Designing a minibinder against a DUF1273 domain-containing protein

Target, a DUF1273 domain-containing protein from Oscillospiraceae: MRTKTCFFIGHRDAPDVLCPLLSDAVERHIIEYGVTEFIVGHYGRFDAMAASAVRKAKERHPEVTLTLLIPYYPPTCDTSDYDCTYYPEGMENVPRPFAIVKANEHMIRHCSFLICYSCDYIGNTRRLVEYAKSCEKRGNLKVENLADLNAVYF

Starting binder, 72 residues in three helices: QEPETEEELEELMEELGMDLYEAYLLWEELMNGDESGSSPIHQLSEETREALLQFFEESAEENRRAAAAAQQ

Predicted complex (target, then binder):
């Protein structure tokens, strides 16, 4: 069985109230789905909250790793806060304005799981989640959108 | 450098009426050579298409140089 991996996609302005939902989702993916590697970007509040949730889960699950997705060099953050970095093959040929979108599409195609938050029609996030749902229908990805679990906020 | 590149693309997108994802799809079509008659590339003037291709290639060259400098 290949290593099970989980990626995150959400709004740059995602609200802090999501933190408990992210913690629960990360725990479920570790315990119920056997995820051992979580991969996260560094572009906004959802990514920051997701990284924090994984770091807390690592205290209880020492086999779990946190990998930073790098869409282009140099990274805009201190990579020492992560166990590994990942720069997808071919990204050097992608114009920088498109690097984040292209890297996210790559992760949707190559990860086993996606935890996301999309409740508004916000350009890149909405379109990427739609792309991910099509991959889920084909059996290549399992998607959990936190907006579906959070009836309190609707 | 990145903020300047983003500003130039944003101005071009506003002029063309595209969001970022549409621009990304256009770039992929330009790189892959869309053969259908329905490609947005065929709706652009030759001058605009050439300017976009030059802009995209210059941006990719910057990215390749940065990646090469970071090689282990």
């Amino acid at each position: 069985m290949r290593t099970k991996t989980c990626f995150f996609i959400g709004h740059r302005d995602a609200p802090d109230v999501l933190c408990p939902l992210l913690s629960d989702a990360v725990e479920r993916h570790i315990i119920e789905y056997g995820v051992t590697e979580f991969i996260v970007g560094h572009y906004g509040r959802f990514d920051a909250m997701a990284a924090s949730a994984v770091r807390k889960a690592k205290e209880r699950h020492p086999e779990v790793t946190l990998t930073l997705l790098i869409p282009y060099y140099p990274p805009t953050c201190d990579t020492s806060d992560y166990d590994c970095t990942y720069y997808p093959e071919g990204m050097e040929n992608v114009p920088r304005p498109f690097a984040i979108v292209k890297a996210n599409e790559h992760m949707i195609r190559h990860c086993s799981f996606l935890i996301c938050y999309s409740c508004d029609y916000i350009g890149n996030t909405r379109r990427l989640v739609e792309y991910a749902k099509s991959c889920e229908k084909r059996g290549n990805l399992k998607v959990e959108n936190l907006a579906d679990l959070n009836a309190v906020y609707f | 450098q990145e903020p300047e590149t983003e500003e130039e693309l944003e101005e071009l997108m506003e002029e063309l009426g595209m969001d970022l994802y549409e621009a990304y799809l256009l770039w992929e079509e330009l790189m892959n050579g869309d053969e259908s008659g329905s490609s947005p590339i065929h709706q652009l003037s030759e001058e605009t298409r050439e300017a976009l291709l030059q802009f995209f290639e210059e941006s990719a060259e910057e990215n390749r140089r940065a990646a090469a400098a970071a090689q282990q």

The target site has a nonpolar stretch formed by Pro95, Pro97, Phe98 and Val101. The binder's second helix covers much of it and reaches the charged Lys102, Glu105 and Arg127. Its third helix runs past target residues 92 to 96 toward Tyr73 and Tyr87. Throughout, residues cited with numbers below 72 are the binder's, and the rest are the target's.

All structures and all gains or losses in binding are computed predictions, unconfirmed by experiment. Each variant is made from, and compared with, the template: the best design so far.

1. What does Ala23Met/Ser59Met do? Ala23, in helix 2, touches target Phe98, while Ser59, in helix 3, lies against Pro95 and hydrogen-bonds to the Arg96 backbone. Result: The pair is predicted to improve binding and becomes the template. Met23 stays on Phe98, and Met59 gives up the hydrogen bond but spans Pro95 and Pro97. Flexible nonpolar side chains probably cover these rings better, though neither substitution is tested alone.

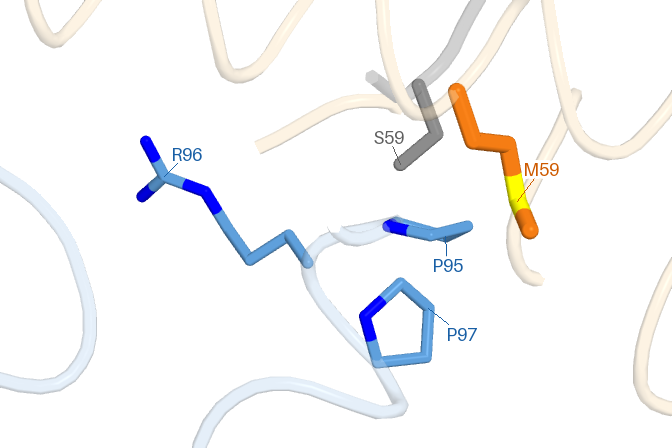
Ser59Met beside Pro95, Arg96 and Pro97, with the old side chain gray, the new one orange and target residues blue. In every panel, a dashed line is a polar contact in that particular model; the text counts only contacts that most of the models share.

2. How does Leu9Tyr/Tyr21Phe/Arg64Lys fare? Leu9, in helix 1, touches target Pro97. Tyr21, in helix 2, contacts Val101, Asn124, Arg127 and Leu128 and hydrogen-bonds to Glu105. Arg64, in helix 3, hydrogen-bonds to Asn93 and the Glu92 backbone. Result: Predicted affinity is far lower. Tyr9 adds contact with Phe98, but Phe21 and Lys64 lose those hydrogen bonds. Weaker anchoring at position 64 may contribute.

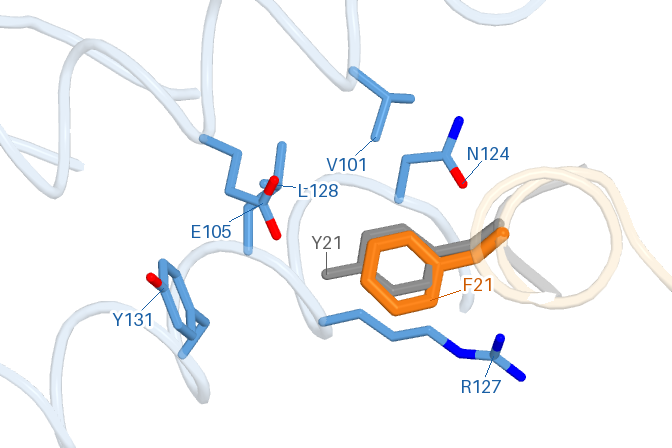
Tyr21Phe near target Val101, Glu105 and Arg127.

3. What follows from Leu20Lys/Tyr21Lys/Glu22Lys? In helix 2, Leu20 rests on target Phe98, Tyr21 on Val101 and Leu128, and Glu22 forms a salt bridge with Arg127. Result: This variant scores far below the template. Lys20 leaves Phe98 for Pro97, Lys21 touches only Arg127, and both Asp19 and position 22 lose their salt bridges. Three positive charges probably suit neither the nonpolar patch nor the nearby arginine.

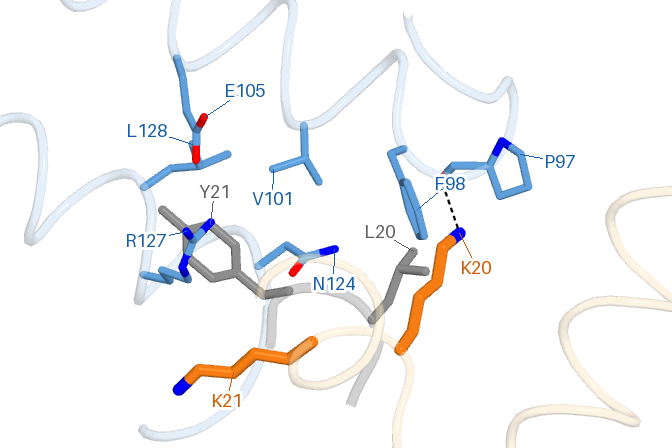
Leu20Lys and Tyr21Lys near target Pro97, Phe98 and Arg127.

4. What is the effect of Asp19Ser/Tyr21Trp/Ala70Lys? Asp19, in the loop before helix 2, pairs with target Arg127, Tyr21 bonds to Glu105, and Ala70, late in helix 3, touches Tyr73. Result: The set is predicted to impair binding greatly. Trp21 retains most packing without the hydrogen bond, and Lys70 still meets Tyr73. Ser19 disengages and Glu22 also loses its salt bridge, so leaving Arg127 without an acidic partner may be part of the cost.

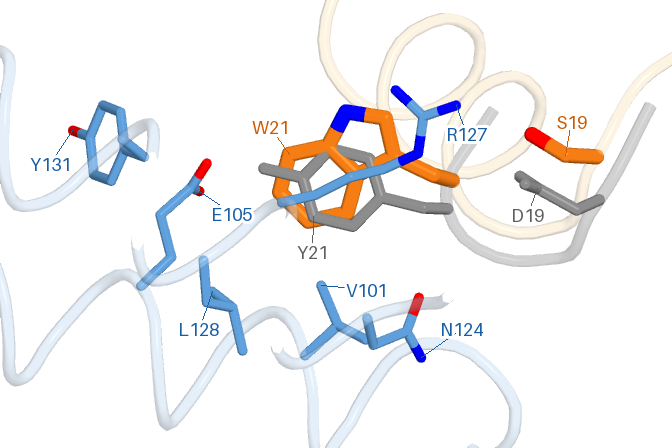
Asp19Ser and Tyr21Trp around target Glu105 and Arg127.

5. What happens with Asp19Glu/Tyr21Phe/Phe56Leu? Asp19 and Tyr21 engage target Arg127 and Glu105, and Phe56, in helix 3, lies against Phe98. Result: Predicted affinity falls steeply. Glu19 touches Gly123 instead of pairing with Arg127, so the same charge does not ensure the same interaction. Phe21 trades the Glu105 bond for a backbone bond to Asn124. Leu56 touches Pro95 and Phe98, but may be a poorer partner than an aromatic ring.

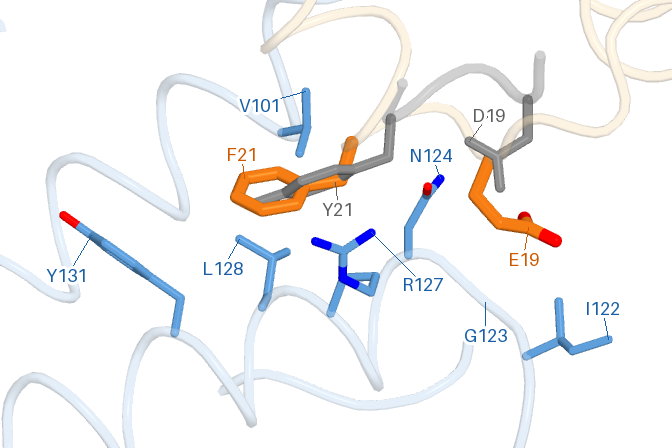
Asp19Glu and Tyr21Phe near target Gly123, Asn124 and Arg127.

6. Where does Leu20Tyr/Glu22Gly/Ala60Pro lead? Leu20 contacts target Phe98, Glu22 pairs with Arg127, and Ala60, in helix 3, touches Pro95. Result: The variant scores well below the template. Tyr20 and Pro60 both reach more target residues, but Gly22 makes no lasting contact and Arg64 loses its backbone bond to Glu92. Glycine and proline tend to destabilize helices, which may outweigh the added packing.

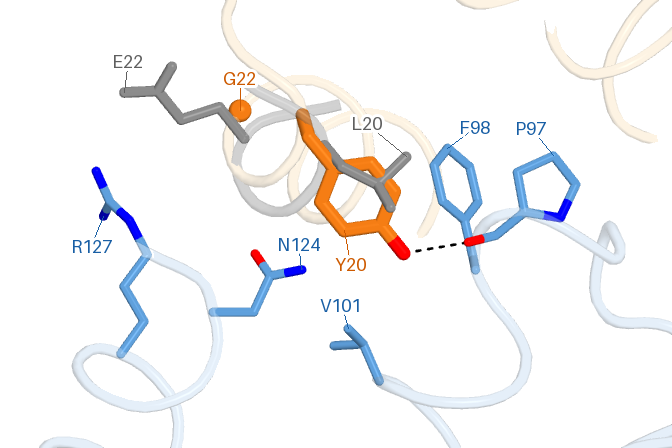
Leu20Tyr and Glu22Gly near target Pro97, Phe98 and Arg127.

7. What does Tyr21Glu/Trp27Leu/Ala66Tyr bring? Tyr21 packs around target Val101, and Trp27, in helix 2, covers Val94, Pro95 and Phe98. Ala66, in helix 3, only grazes Tyr73 and Arg96. Result: Predicted affinity is much lower. The binder has no reliable modelled placement, so new contacts cannot be assigned. Removing the ring at position 27 is one plausible cause.

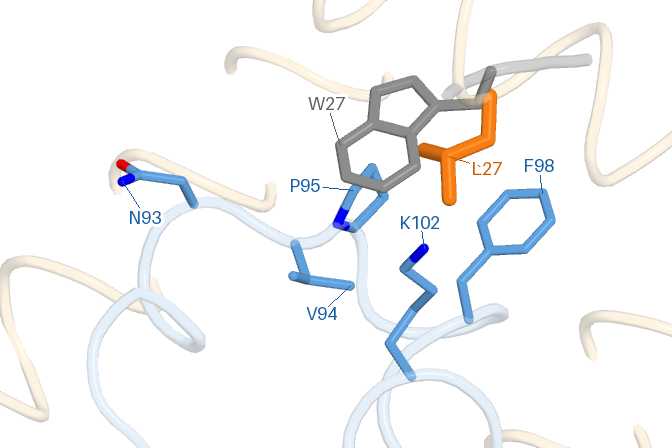
Trp27Leu near target Val94, Pro95 and Phe98.

8. How does Phe56Leu/Ala66Arg/Gln71Lys compare? All three lie in helix 3, with Phe56 against target Phe98, Ala66 near Arg96, and Gln71 brushing Tyr73. Result: These substitutions are predicted to impair binding. Leu56 still touches Phe98, Lys71 has no stable partner, and Arg66 sits against Arg96. Repulsion between the arginines and loss of the Phe56 ring could both matter.

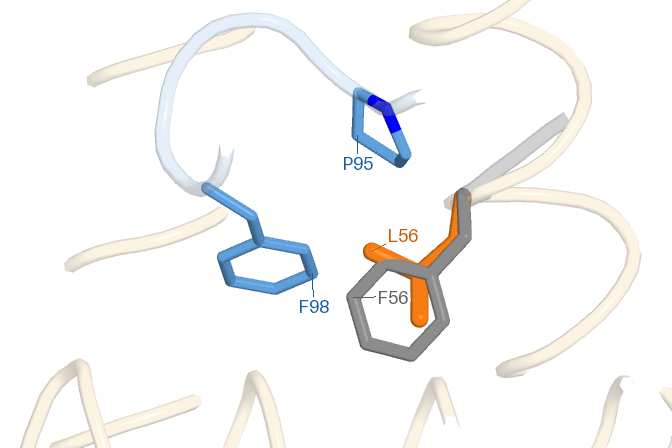
Phe56Leu beside target Pro95 and Phe98.

9. What comes of Trp27Tyr/Ala66Ile/Ala67Thr? Trp27 covers target Val94, Pro95 and Phe98, while the two helix 3 alanines make only glancing contact around Tyr73. Result: This variant scores above the template and replaces it. Tyr27 keeps a ring on Pro95 and Phe98, Ile66 packs against Arg96, and Thr67 meets Tyr73 and Glu92. Asn63 gains a hydrogen bond to Arg96, although Glu22 loses its salt bridge. The branched side chains plausibly fill space the alanines left open.

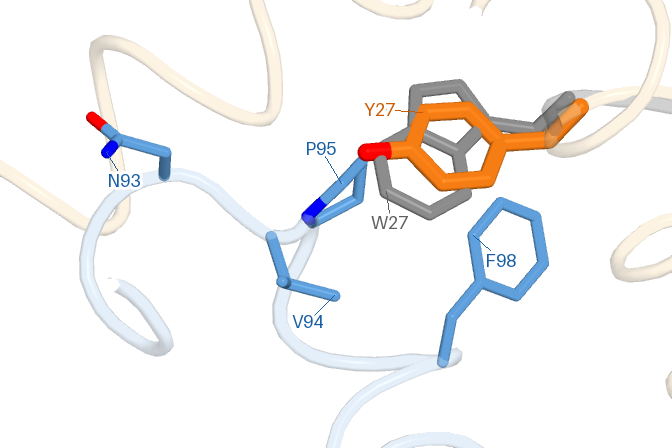
Trp27Tyr beside target Val94, Pro95 and Phe98.

10. What does Leu20Met/Thr67Asp change? Leu20 touches target Phe98, and Thr67 lies against Tyr73 and Glu92. Result: Predicted affinity is lower. Met20 adds Pro97 and Asp67 gains a hydrogen bond to Tyr87, so the contacts alone do not explain the decline. Placing an acid beside Glu92 may be unfavorable.

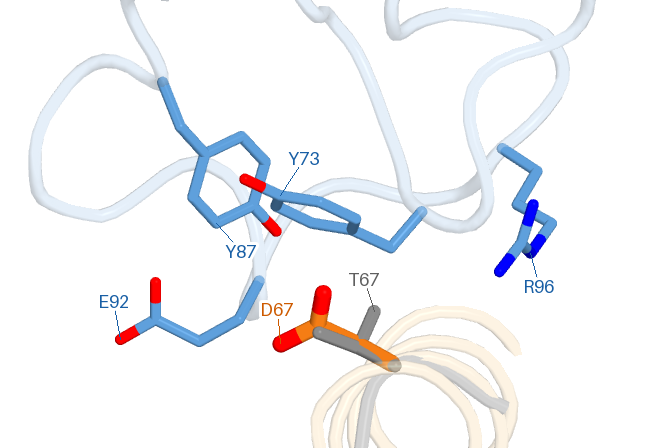
Thr67Asp among target Tyr73, Tyr87 and Glu92.

11. How does Met23Trp/Asn63Tyr/Ile66Gln perform? Met23 touches target Phe98 and Ile66 touches Arg96. Asn63, in helix 3, hydrogen-bonds to Arg96 and the backbone of Met91, Glu92 and Val94. Result: A large loss of binding is predicted. Trp23 stays on Phe98, but Gln66 disengages and Tyr63 swaps the whole network for packing and a bond to the Tyr73 backbone. Arg64 loses its backbone bond too. A small amide, able to donate and accept hydrogen bonds, probably fits this loop better.

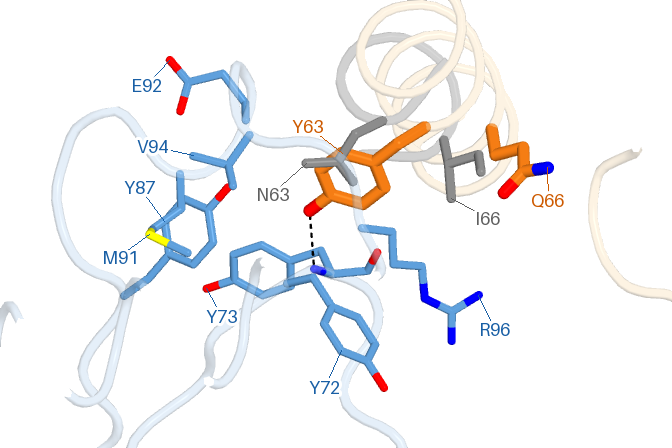
Asn63Tyr and Ile66Gln near target Met91, Glu92, Val94 and Arg96.

12. What about Glu22Tyr/Tyr27Leu/Ala70Leu? Glu22 now only skims target Arg127, Tyr27 covers Pro95 and Phe98, and Ala70 touches Tyr73 and Pro74. Result: The variant scores far below the template. Tyr22 and Leu70 keep much the same neighbors, but Leu27 loses hold of the target and the binder shifts. Together with variant 7, this suggests that leucine cannot replace a ring at position 27.

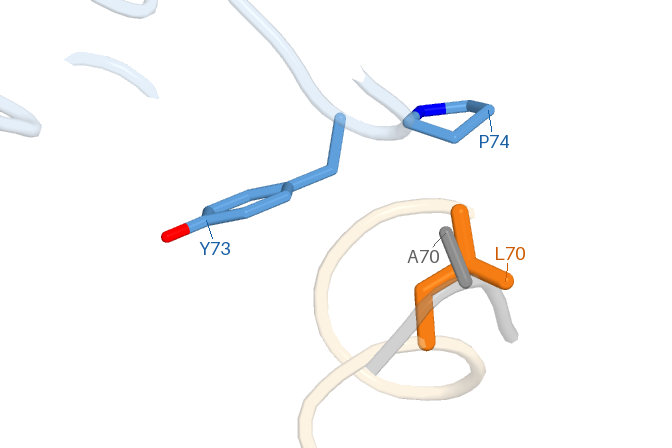
Ala70Leu beside target Tyr73 and Pro74.

13. What is the outcome of Leu9Pro/Leu20Met/Glu22Lys? The leucines contact target Pro97 and Phe98, respectively, and Glu22 sits near Arg127. Result: Predicted affinity drops sharply. Pro9 and Lys22 make no steady contact, Met20 moves from Phe98 to Pro97, and the Asp19 salt bridge disappears. Proline may disturb helix 1, while lysine brings a like charge toward Arg127.

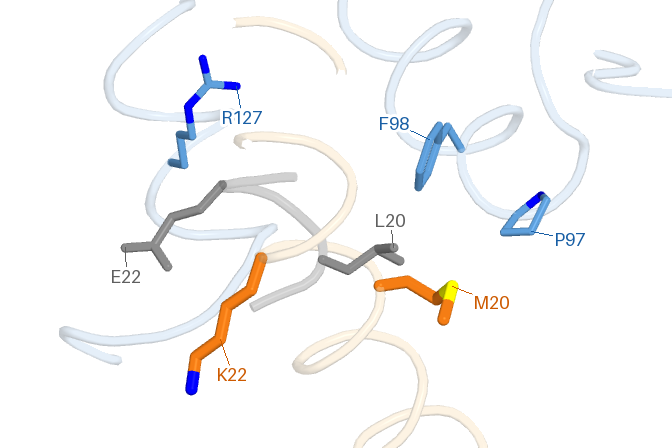
Leu20Met and Glu22Lys near target Pro97, Phe98 and Arg127.

14. What does Glu2Gln/Phe55Leu/Gln71Arg do? Glu2, at the N-terminus, and Phe55, in helix 3, have no consistent target contact, while Gln71 lies against target Tyr73. Result: The set is predicted to improve binding and is carried forward as the template. Gln2 and Leu55 stay off the interface, and Arg71 remains on Tyr73. Arginine can pair favorably with an aromatic ring, but the unchanged contacts leave the gain unexplained.

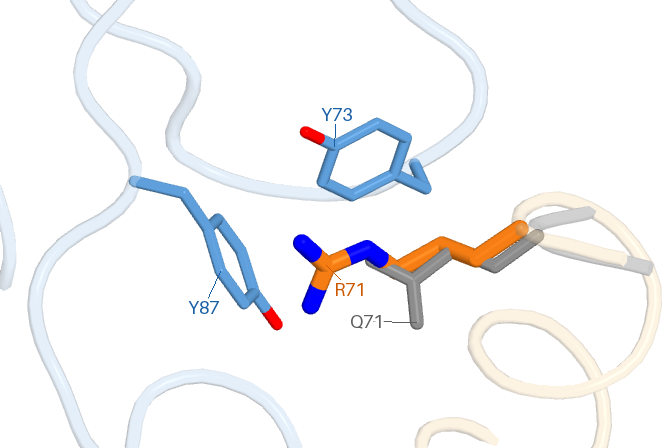
Gln71Arg near target Tyr73 and Tyr87.

15. How does Tyr21Glu/Tyr27His fare? Tyr21 contacts target Val101, Arg127 and Leu128 and bonds to Glu105, and Tyr27 covers Pro95 and Phe98. Result: Predicted affinity is about the same, so the template stays. Glu21 takes over the Arg127 salt bridge from Asp19, and His27 keeps both contacts. A smaller ring appears sufficient at 27, and losing Tyr21 need not explain the earlier declines.

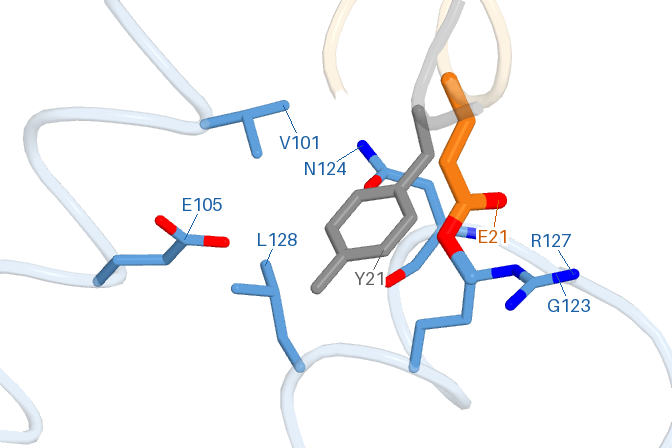
Tyr21Glu near target Glu105, Asn124 and Arg127.

16. What follows from Tyr24Arg/Arg64Asn/Arg71Phe? Tyr24, in helix 2, contacts target Phe98, Val101 and Lys102 and hydrogen-bonds to Glu105. Arg64 packs against and bonds to Glu92 and Asn93, and Arg71 touches Tyr73. Result: This variant scores below the template. Arg24 gains a salt bridge to Glu105 but loses Lys102, Asn64 keeps the hydrogen bonds without the packing, and Phe71 stays on Tyr73. The new bridge may not repay the lost packing.

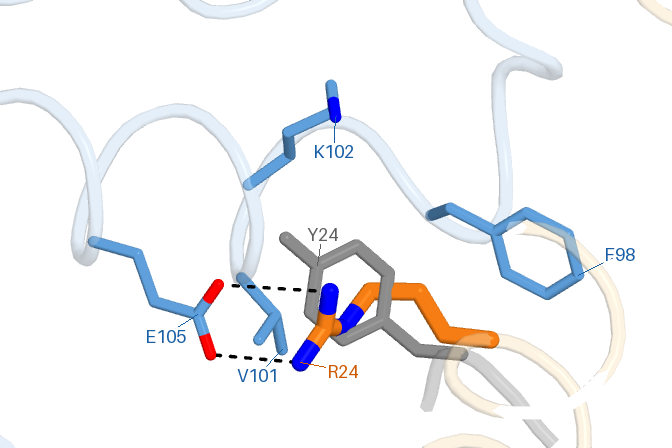
Tyr24Arg among target Phe98, Val101, Lys102 and Glu105.

17. What is the effect of Tyr21Ser/Arg71Leu? Tyr21 lies among target Val101, Glu105, Arg127 and Leu128, and Arg71 rests on Tyr73. Result: Predicted binding is essentially unchanged, and the template is kept. Ser21 hydrogen-bonds to Asn124, binder Leu25 reaches Arg127, and Leu71 still touches Tyr73. These contacts may offset the loss of the tyrosine and of the Asp19 salt bridge. Neither Tyr21 nor Arg71 seems indispensable.

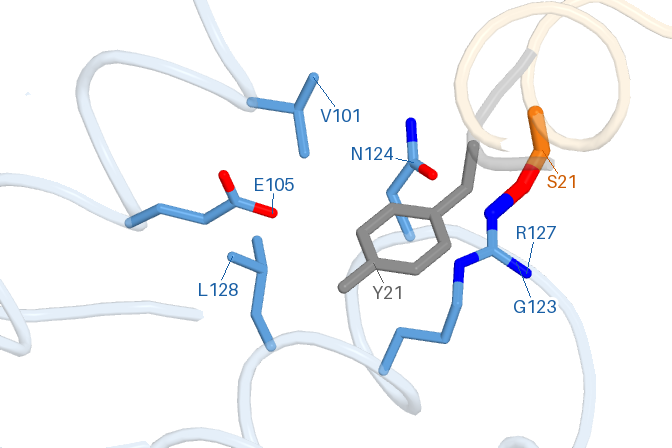
Tyr21Ser near target Val101, Asn124 and Arg127.

18. What happens with Glu6Asp/Asp19Asn/Ile66Leu? Glu6, in helix 1, touches target Pro97, Asp19 pairs with Arg127, and Ile66 packs against Arg96. Result: The substitutions are predicted to impair binding. Leu66 keeps its contact, but the shorter Asp6 and the uncharged Asn19 both disengage. Those losses may add up, with no new contact to offset them.

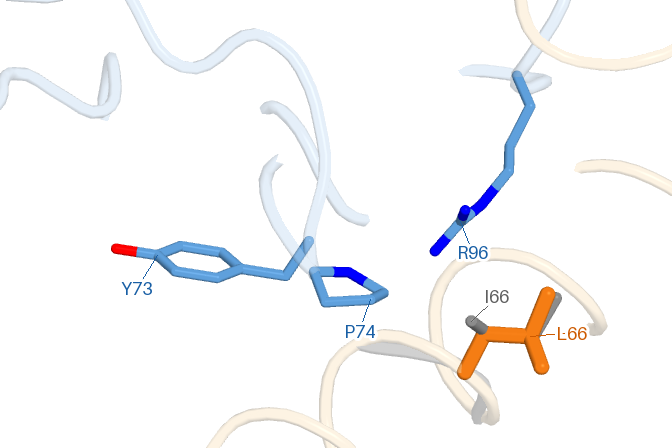
Ile66Leu near target Tyr73, Pro74 and Arg96.

The best design overall is variant 14, which carries Glu2Gln/Ala23Met/Trp27Tyr/Phe55Leu/Ser59Met/Ala66Ile/Ala67Thr/Gln71Arg. Its predicted affinity is far higher than the starting binder's, and its interface is modelled with confidence.

Final binder: QQPETEEELEELMEELGMDLYEMYLLYEELMNGDESGSSPIHQLSEETREALLQLFEEMAEENRRITAAARQ

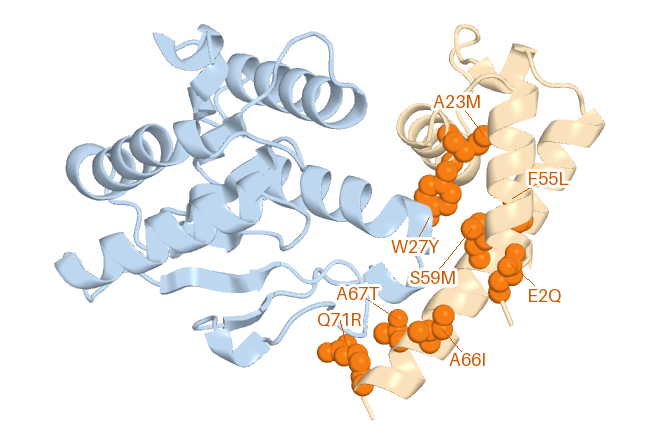
The final complex, with the target pale blue, the binder pale orange and side chains that differ from the start as orange spheres.

What does this target want? Every variant combines substitutions, so preferences at single positions are inferences. The predictions favor nonpolar cover over target Pro95, Pro97 and Phe98, supplied by binder Leu9, Leu20, Met23, Phe56 and Met59, with an aromatic ring at 27 and Tyr24 reaching across to Glu105. Along the target loop, they favor hydrogen bonds from Asn63 and Arg64, followed by the branched Ile66 and Thr67 and a small Ala70. Asp19 and Glu22 complement target Arg127, though individual salt bridges there can be lost without a predicted penalty. Positions 21 and 71 accept quite different side chains in some combinations.

The predictions disfavor leucine at 27 or 56, a bulky residue at 63, proline or glycine within the helices, positive charge facing target Arg96 or Arg127, and an acid at 67 beside Glu92.